# Trials of a nanobody against an alphaproteobacterial response regulator

The target is a two-component system response regulator from Alphaproteobacteria, and the sequence shown may be one domain of it.

Target sequence: MSGAVLKILVIDESAERAEVLLAGLQDAGYHQVHHLREMTDLVPRIAAIDPDVILIDLENPNRDTVEQMFRVSREVKRPIAMFVDESDPEMTKQAIRAGASAYIIDGLRRDRIQPVVDVAISRFEAYRELEQRATDAELQLAERKVIDRAKAVLMEKRAMTEPAAYDAIRAMARAKGKRMVEVAESLLTAQELGI

Starting nanobody: QVQLVESGGGLAKPGGSLRLSCVATGTFIRIFRAGWYRQAPGKDRELVAEILSSGGTNYADSVKGRFTISRDDAKNAVYLQMSDLKSEDTAVYYCNINIRIEKGREYIIEPYWGQGTRVTVSS

Predicted structure:
Amino acid sequence: MSGAVLKILVIDESAERAEVLLAGLQDAGYHQVHHLREMTDLVPRIAAIDPDVILIDLENPNRDTVEQMFRVSREVKRPIAMFVDESDPEMTKQAIRAGASAYIIDGLRRDRIQPVVDVAISRFEAYRELEQRATDAELQLAERKVIDRAKAVLMEKRAMTEPAAYDAIRAMARAKGKRMVEVAESLLTAQELGI
Amino acid sequence: QVQLVESGGGLAKPGGSLRLSCVATGTFIRIFRAGWYRQAPGKDRELVAEILSSGGTNYADSVKGRFTISRDDAKNAVYLQMSDLKSEDTAVYYCNINIRIEKGREYIIEPYWGQGTRVTVSS
Repeated sequence: MSGAVLKILVIDESAERAEVLLAGLQDAGYHQVHHLREMTDLVPRIAAIDPDVILIDLENPNRDTVEQMFRVSREVKRPIAMFVDESDPEMTKQAIRAGASAYIIDGLRRDRIQPVVDVAISRFEAYRELEQRATDAELQLAERKVIDRAKAVLMEKRAMTEPAAYDAIRAMARAKGKRMVEVAESLLTAQELGI
Repeated sequence: QVQLVESGGGLAKPGGSLRLSCVATGTFIRIFRAGWYRQAPGKDRELVAEILSSGGTNYADSVKGRFTISRDDAKNAVYLQMSDLKSEDTAVYYCNINIRIEKGREYIIEPYWGQGTRVTVSS
């Protein structure tokens, strides 16, 4: 069972608020958690930790701190939830424009940390699933194109119908214990070399 | 640095009782969610009981009403009181504790496992 054990990074300078958040994560079944108590050098530290999800508790940030977190968000390609106690309308607009995964006001200070954490993690899981599906679809398309090219070669050079060319590639793949795309690649490489 | 020391296993008769203990040792540690798992010969490891930082508990159906999990955060300890023992409770029992350690300028919370303590229930 390779069930993904999510690595959660919490960034929170307040030890008291962090303790509640960390306990809530643990009680919700998220067992691998890192906690950074300082806001310095975040991008390289985040890269070193390599978390799946980032939760940033800013409490009452000034504008410079919020803007720093948005810069971090743009450089780190991971779901980030930012939690603040209060925000003016302009900072809220900046968060949306910066593409923060979530920017949540006043709903997370106390007994609500658990539900918001669950939502942020669920959004990450959905994001990762969509990204994986897109990657798989791109790979499948690339492999199909390779096989289609190999079929076209067989159809032209060996006067095969498309079904016959497909079956020939499949038969060779079975005979060699290889995937069809591997056989197709070999056929195309041999054509390029004139052998 | 962090070690889990399990104790309290051994031989019991059907209907008997045992109390398992698991103590986390280390400098500047904090325990979070904890649980007891068991593995009988030829079977997969299964959750027996867990206790949350909040004090909430969950039990496997097979032990509900017979086993009680508890914790003592001052001692970094977790306990499993096993009563009305049955032959099917025979297994190696493992404690599993999520422990916060301090590493440089960050805290890291990870699960730790005990080495296991054998419980045998036979007449």

The structures and binding outcomes described here were all computed by a structure prediction model, not measured. Residues are numbered sequentially along each chain.

## Trial 1: Phe32 to Pro and Ile109 to Val

The pair Phe32 to Pro and Ile109 to Val was predicted to be strongly destabilizing for binding, so the starting design remained the reference. In that design, Phe32 in CDR1 packed on the target's Leu22, Ala23 and Gln26, while Ile109 in CDR3 packed on Leu22 and Val33 and paired backbone to backbone with Val33. The variant gave no reliable placement on the target, so its new contacts cannot be read. Proline has no aromatic ring to cover the helix, which may have contributed, but the two mutations were not separated.

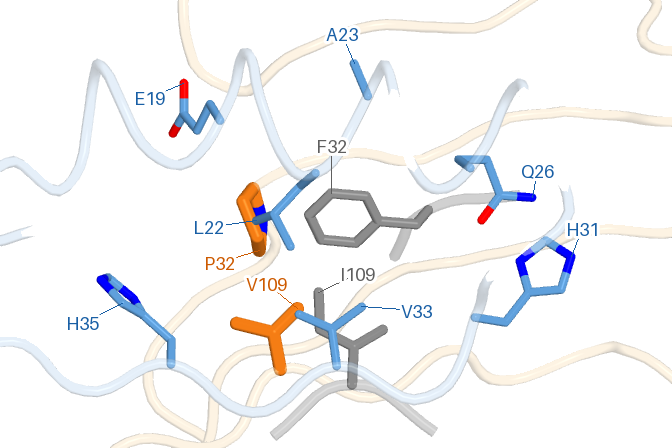
Close-up of Ile109 to Val and Phe32 to Pro near the target's Leu22, Gln26 and Val33, with old side chains gray, new ones orange and target residues blue. The close-ups each come from a single predicted structure, whose polar contacts are dashed; the text follows the consensus of the predictions, so the two can differ.

## Trial 2: Glu106 to Gly and Tyr107 to Lys

As a result of Glu106 to Gly and Tyr107 to Lys, predicted affinity fell sharply, and neither mutation was kept. Both positions lie in CDR3. Glu106 had hydrogen-bonded to the target's His34 and packed on Leu36; Tyr107 had paired with the backbone of His35, packed on His35 and Arg37, and hydrogen-bonded to Arg37. The model could not settle on a bound arrangement for the variant. One plausible problem is that Lys107 would bring positive charge towards the target's Arg37.

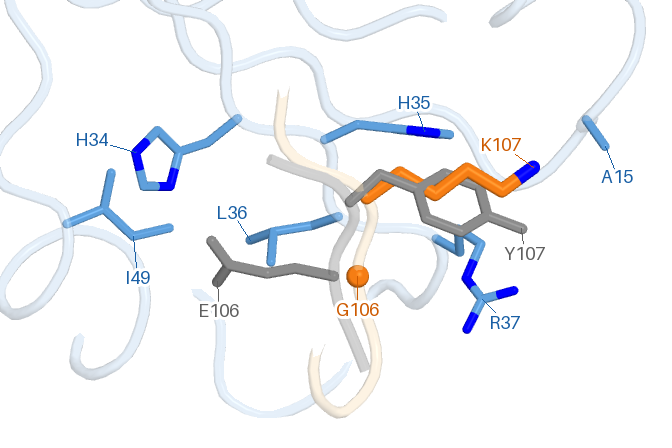
Close-up of Tyr107 to Lys and Glu106 to Gly, laid onto the earlier design's pose, with the target's His34, His35, Leu36 and Arg37.

## Trial 3: Glu102 to Ala and Ile109 to Leu

With Glu102 to Ala and Ile109 to Leu, the binder was predicted to bind the target far less avidly, and the reference stood. Glu102, in CDR3, had formed a salt bridge with the target's Arg37. Ile109 had supplied packing on Leu22 and Val33 along with its backbone pairing to Val33. No dependable pose emerged to show what replaced these contacts. Alanine cannot form a salt bridge, so the loss of charge at 102 may have hurt, though the change at 109 could equally be involved.

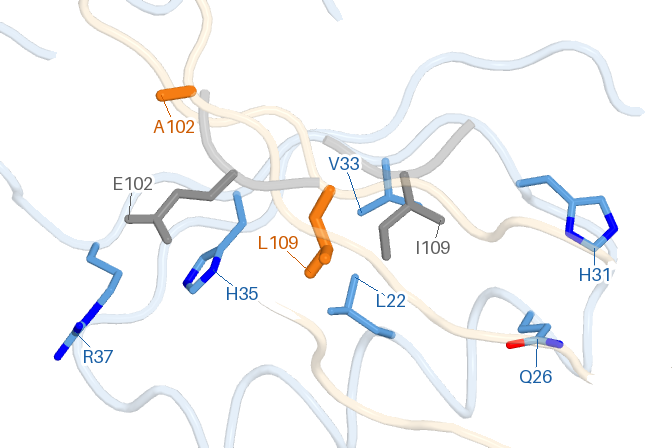
Close-up of Ile109 to Leu and Glu102 to Ala, with the target's Leu22, Val33, His35 and Arg37.

## Trial 4: Glu106 to Gln and Ile108 to Phe

Glu106 to Gln and Ile108 to Phe were predicted to render the binder far less potent than the reference, which was therefore retained. Glu106 had hydrogen-bonded to the target's His34 and packed on Leu36, and its CDR3 neighbour Ile108 had packed on His34. The variant's placement was too uncertain for its contacts to be described. Phenylalanine is larger than isoleucine and may have fitted poorly beside His34, but the loss of negative charge at 106 came in the same step.

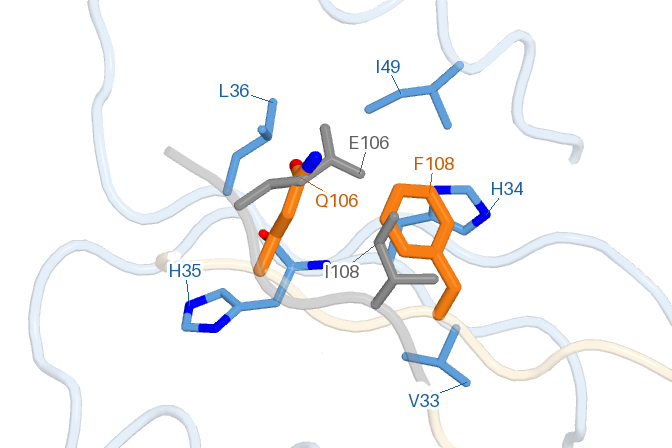
Close-up of Glu106 to Gln and Ile108 to Phe, with the target's Val33, His34, Leu36 and Ile49.

## Trial 5: Leu52 to Lys and Arg105 to Asp

Against the reference, Leu52 to Lys and Arg105 to Asp were predicted to leave the binder essentially unchanged; they were not carried forward. In CDR2, Leu52 had packed on the target's Asp27, and Lys52 did the same. In CDR3, Arg105 had formed a salt bridge with Glu38 while sitting close to the like-charged Arg45. Asp105 gave up the first partner and formed a salt bridge with Arg45 instead. Elsewhere, Glu106 lost its packing on Leu36. Trading one salt bridge for another may explain why the prediction barely moved.

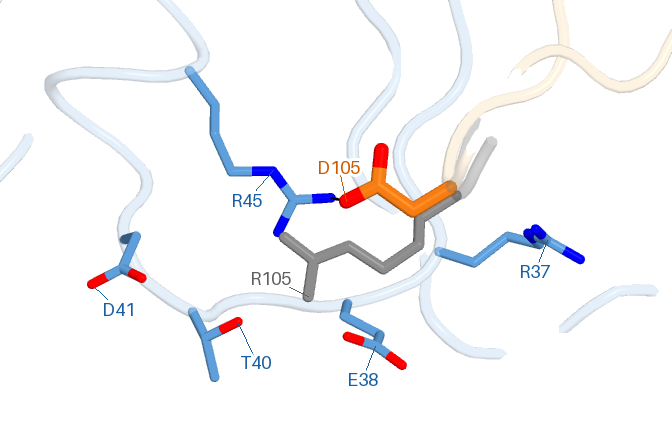
Close-up of Arg105 to Asp, with the target's Arg37, Glu38 and Arg45.

## Trial 6: Arg33 to Pro and Glu106 to Phe

With Arg33 to Pro and Glu106 to Phe installed, the binder was expected to prove far inferior, and the starting design was still the reference. Arg33, in CDR1, had packed on the target's His31, while Glu106 had hydrogen-bonded to His34 and packed on Leu36. The model offered no trustworthy view of the altered interface. Phenylalanine's side chain cannot hydrogen-bond as glutamate's does, a likely cost at 106, although the proline may also have contributed.

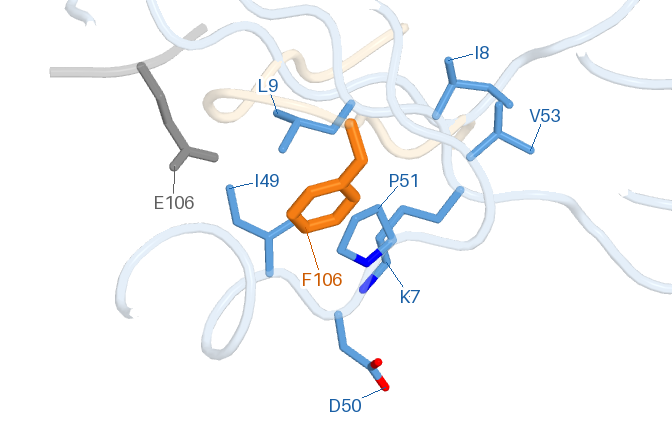
Close-up of Glu106 to Phe, laid onto the earlier design's pose, with the target's Leu9, Ile49, Asp50 and Pro51.

## Trial 7: Leu52 to His and Gly104 to Leu

The combination of Leu52 to His and Gly104 to Leu was predicted to be strongly destabilizing for binding, and it was dropped. Leu52 in CDR2 had packed on the target's Asp27; Gly104 in CDR3 had only grazed Arg37. The variant's bound position was left unresolved. These modest starting contacts do not explain so large a predicted loss. A bulky leucine in place of glycine might have disturbed the loop, but that remains a guess.

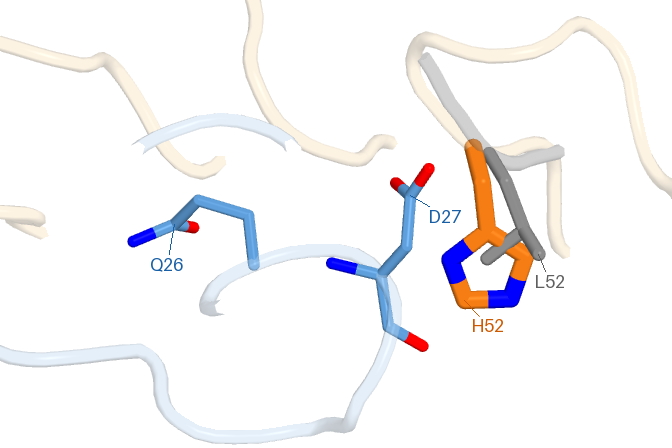
Close-up of Leu52 to His, laid onto the earlier design's pose, with the target's Gln26 and Asp27.

## Trial 8: Arg30 to Lys and Glu106 to Arg

As a result of Arg30 to Lys and Glu106 to Arg, predicted affinity dropped steeply, so both mutations were set aside. Arg30 in CDR1 had formed a salt bridge with the target's Glu19, and Glu106 had hydrogen-bonded to His34 and packed on Leu36. With no convincing pose, it is unknown whether Lys30 kept its partner. Lysine retains the positive charge, whereas arginine at 106 reverses the original one, so the latter is the more suspect change, though not a proven culprit.

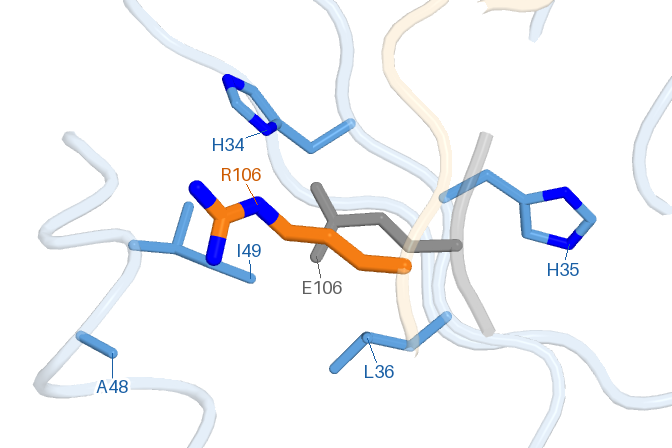
Close-up of Glu106 to Arg, with the target's His34, His35, Leu36 and Ile49.

## Trial 9: Arg30 to Ser and Tyr107 to Ile

With Arg30 to Ser and Tyr107 to Ile, the binder was predicted to bind the target less avidly, a plain loss, and the reference did not change. Ser30 only brushed the target's Glu19, where Arg30 had held a salt bridge. Ile107 kept the backbone pairing with His35 and the packing on His35 and Arg37, but lost tyrosine's hydrogen bond to Arg37. Phe32 gained packing on Glu19 and Arg100 on Leu22, while Arg33 and Asn98 stopped packing on His31 and Glu106 on Leu36. The missing polar and charged contacts probably outweighed the gains.

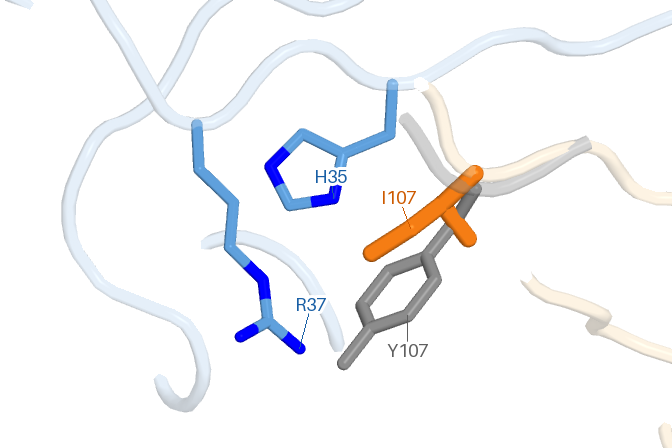
Close-up of Tyr107 to Ile, with the target's His35 and Arg37.

## Trial 10: Arg100 to Glu and Ile108 to Leu

Arg100 to Glu and Ile108 to Leu were predicted to render the binder plainly less potent than the reference, and they went no further. Arg100, in CDR3, had formed a salt bridge with the target's Glu19; Glu100 paired with Arg37 instead. Leu108 still packed on His34. The whole pose shifted: Arg30 lost its salt bridge with Glu19 and came near Arg37, Phe32 lost packing on Gln26, and Arg33 exchanged packing on His31 for a hydrogen bond to Gln26 and a position near the target's Arg110. Repulsion between Glu100 and Glu19 may have driven this rearrangement.

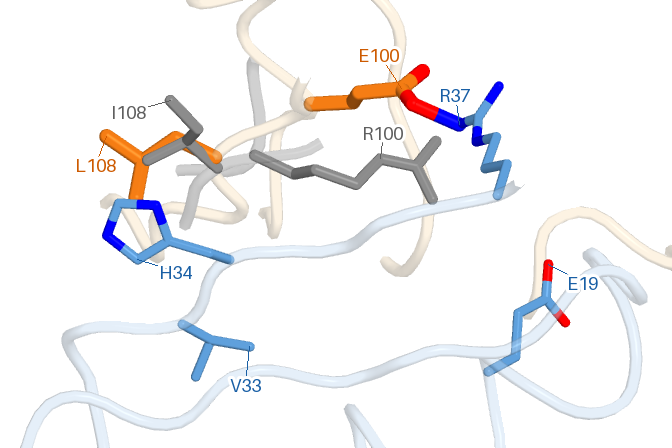
Close-up of Ile108 to Leu and Arg100 to Glu, with the target's Glu19, Val33, His34 and Arg37.

## Trial 11: Leu52 to Glu and Ile108 to Tyr

Against the reference, Leu52 to Glu and Ile108 to Tyr were predicted to leave a much poorer binder, and the starting design was kept. Leu52 had packed on the target's Asp27, and Ile108 on His34. The variant could not be placed with any assurance. Glutamate would set a negative charge beside Asp27, a plausible source of repulsion, but the larger, polar tyrosine at 108 arrived with it.

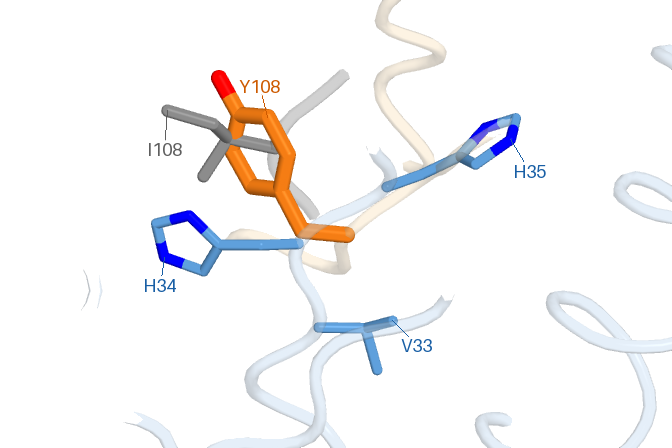
Close-up of Ile108 to Tyr, laid onto the earlier design's pose, with the target's Val33, His34 and His35.

## Trial 12: Arg30 to Lys and Pro111 to Ile

With Arg30 to Lys and Pro111 to Ile installed, the binder was expected to prove far inferior, and the reference held. Arg30 had formed its salt bridge with the target's Glu19, while Pro111, near the end of CDR3, had made only slight contact with His31. The resulting pose was again too doubtful to interpret. Since lysine preserves the charge and Pro111 contributed little, the known contacts do not account for the size of the predicted loss.

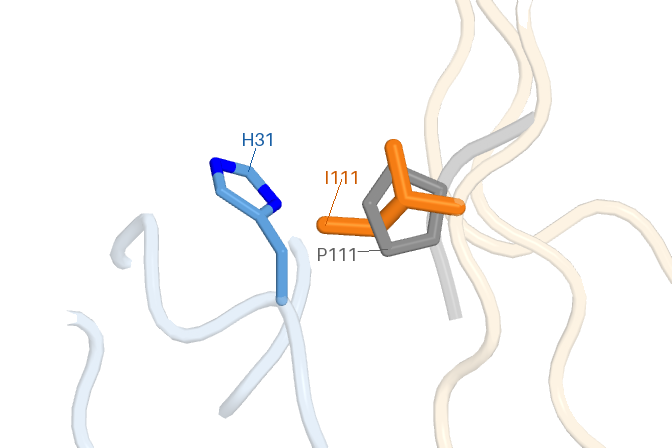
Close-up of Pro111 to Ile, laid onto the earlier design's pose, with the target's His31.

## Trial 13: Ser53 to Asp and Asn98 to Leu

The pair Ser53 to Asp and Asn98 to Leu was predicted to be strongly destabilizing for binding, and neither was adopted. Ser53, in CDR2, had lightly touched the target's Ala23 and Asp27. Asn98, in CDR3, had done more, hydrogen-bonding to and packing on both Gln26 and His31. No firm structure of the variant complex resulted. Leucine's side chain cannot form hydrogen bonds, so the polar contacts at 98 were probably missed, though Asp53 may have added to the trouble.

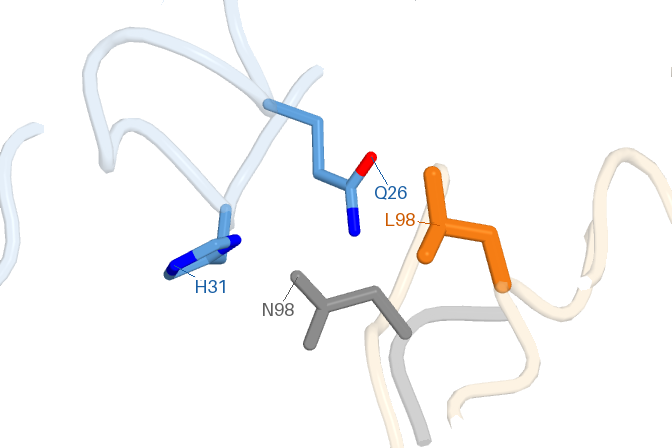
Close-up of Asn98 to Leu, with the target's Gln26 and His31.

## Trial 14: Phe32 to Arg and Tyr107 to Gln

As a result of Phe32 to Arg and Tyr107 to Gln, predicted affinity decreased plainly, and the reference stayed as it was. Arg32 formed a salt bridge with the target's Glu19, but Arg30 lost its own, and phenylalanine's packing on Leu22, Ala23 and Gln26 was gone. Gln107 kept the backbone pairing with His35 and added a hydrogen bond to it, yet lost both contacts with Arg37. Arg105 gained backbone pairing with Arg37 and packing on Glu38, and was no longer close to Arg45; Leu52 stopped packing on Asp27. The new salt bridge probably just replaced the old one, without making up for the lost aromatic surface.

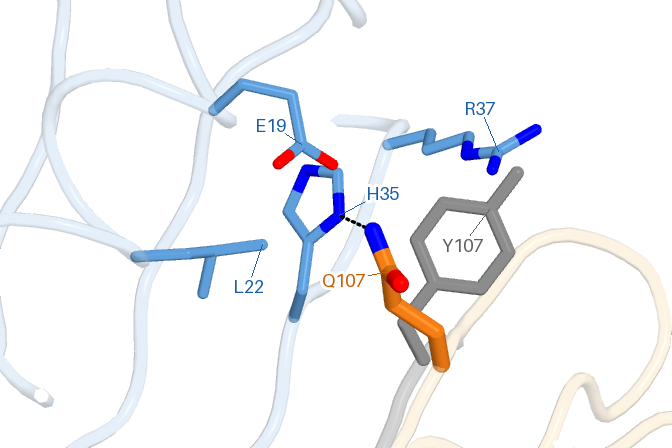
Close-up of Tyr107 to Gln, with the target's Glu19, Leu22, His35 and Arg37.

## Trial 15: Arg100 to Lys and Ile108 to Val

With Arg100 to Lys and Ile108 to Val, the binder was predicted to bind the target more avidly, a plain gain, and the double mutant became the new reference. Lys100 kept the salt bridge with the target's Glu19 and also packed on Leu22. Val108 still packed on His34. The backbone of Arg105 gained a hydrogen bond to Arg45, while Glu106 lost its packing on Leu36. Lysine's retained charge, together with its added nonpolar contact, may have helped, but the share owed to valine is unknown.

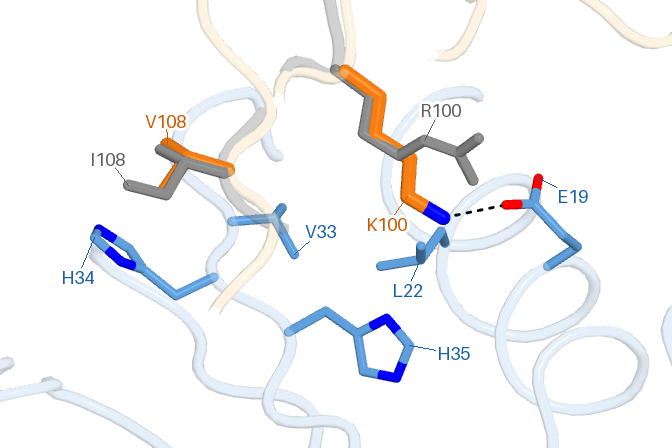
Close-up of Arg100 to Lys and Ile108 to Val, with the target's Glu19, Leu22, Val33 and His34.

## Trial 16: Arg30 to Tyr and Asn98 to Leu

Arg30 to Tyr and Asn98 to Leu, made on the new reference, were predicted to render the binder far less potent, and they were discarded. Arg30 had formed a salt bridge with the target's Glu19, and Asn98 had hydrogen-bonded to and packed on Gln26 and His31. The model gave no clear account of how the variant would sit. Tyrosine carries no positive charge to pair with Glu19, and leucine no polar group for Gln26 or His31; either loss could matter.

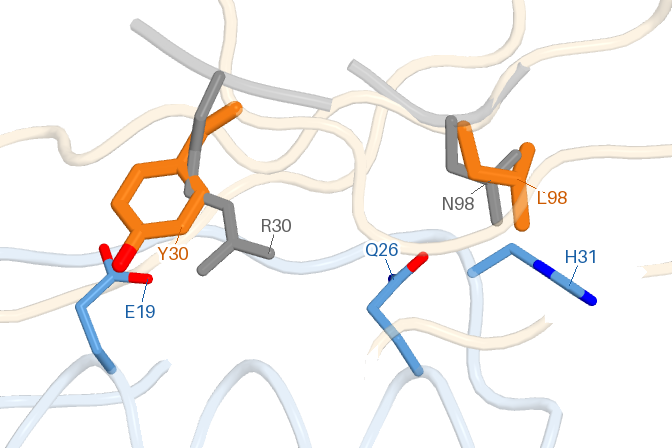
Close-up of Asn98 to Leu and Arg30 to Tyr, laid onto the earlier design's pose, with the target's Glu19, Gln26 and His31.

## Trial 17: Ser54 to Tyr and Gly104 to Asp

Against the reference, Ser54 to Tyr and Gly104 to Asp were predicted to leave a much poorer binder, so the Lys100 and Val108 design continued. Ser54, in CDR2, had only skimmed the target's Asp27 and Arg110, and Gly104 had no lasting contact with the target. The variant's pose was not credible enough to compare. The contacts therefore do not explain the result, although tyrosine's much greater size may have been hard to accommodate.

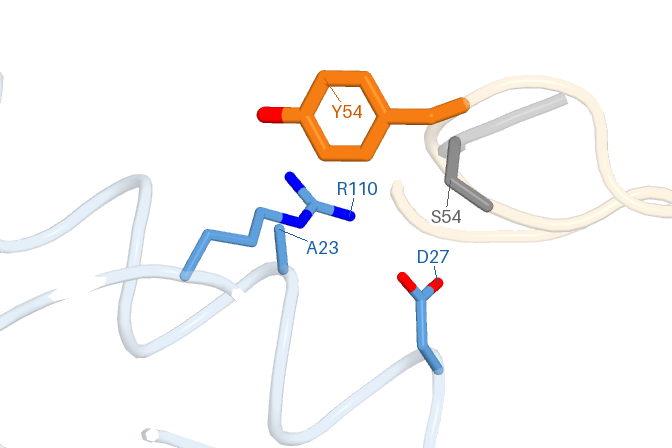
Close-up of Ser54 to Tyr, laid onto the earlier design's pose, with the target's Ala23, Asp27 and Arg110.

## Trial 18: Glu106 to Asp and Glu110 to Gly

With Glu106 to Asp and Glu110 to Gly installed, the binder was expected to prove plainly superior, and both mutations were carried forward. Asp106 kept the hydrogen bond to the target's His34 and the packing on it, exchanged packing on Ile49 for packing on Leu36, and gained a salt bridge with Arg45. Gly110, like Glu110, only grazed His31. The backbone of Arg105 now hydrogen-bonded to Arg37 rather than Arg45, while Phe32 lost packing on Ala23 and Ile109 on Gln26. The new salt bridge is a reasonable explanation, but a contribution from glycine cannot be excluded.

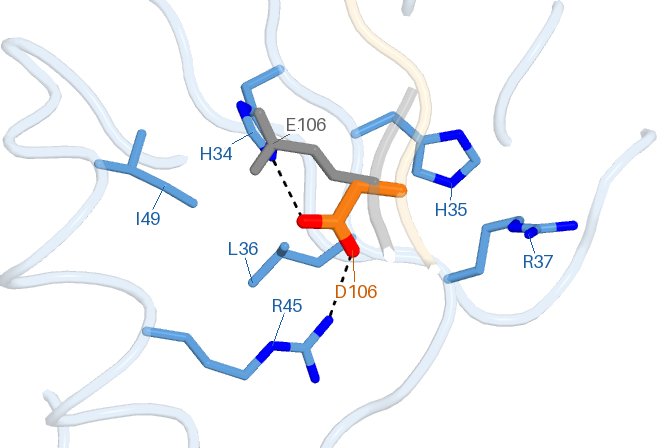
Close-up of Glu106 to Asp, with the target's His34, Leu36, Arg45 and Ile49.

This last variant was the overall best, with a confidently predicted interface and a large predicted gain over the starting design. It carries Arg100 to Lys, Glu106 to Asp, Ile108 to Val and Glu110 to Gly.

Final nanobody: QVQLVESGGGLAKPGGSLRLSCVATGTFIRIFRAGWYRQAPGKDRELVAEILSSGGTNYADSVKGRFTISRDDAKNAVYLQMSDLKSEDTAVYYCNINIKIEKGRDYVIGPYWGQGTRVTVSS

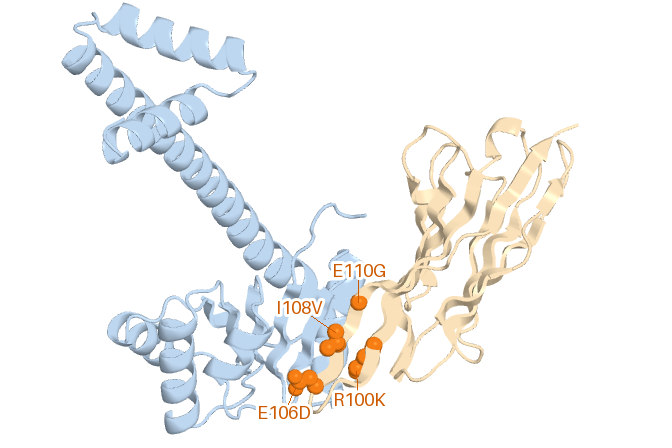
The whole final complex, with the target pale blue, the binder pale orange and the side chains that differ from the start shown as orange spheres.

## What this target wants from a binder

Every trial changed two positions, so these lessons describe what the predictions favor, not the proven effect of single residues.

The predictions favor positive charge facing the target's Glu19. At 100, lysine appeared in an improved design and glutamate in a weaker one. At 30, arginine is the safest choice: serine, tyrosine and even lysine all appeared in losing pairs. Beside these, Phe32 supplies aromatic packing on the helix, and neither proline nor arginine replaced it successfully. Asn98 should stay polar to serve Gln26 and His31, since both pairs containing leucine fared far worse.

Along the target's 33 to 37 stretch, CDR3 carries much of the interface. Position 106 favors a short acid: aspartate can reach both His34 and Arg45, while glycine, glutamine, phenylalanine and arginine all came with large losses. Tyr107 is best kept for its contacts with His35 and Arg37. At 108, compact valine is favored over leucine and especially over the aromatic residues. Ile109 is best left alone, as even valine and leucine featured in poor pairs, and Glu102 is worth keeping for Arg37.

Some positions allow more freedom, or less certainty. Lys52 and Asp105 together were tolerated, but negative charge at 52, near Asp27, is best avoided. Bulk or charge at Gly104 and bulk at Ser54 also look risky, though their contacts do not show why.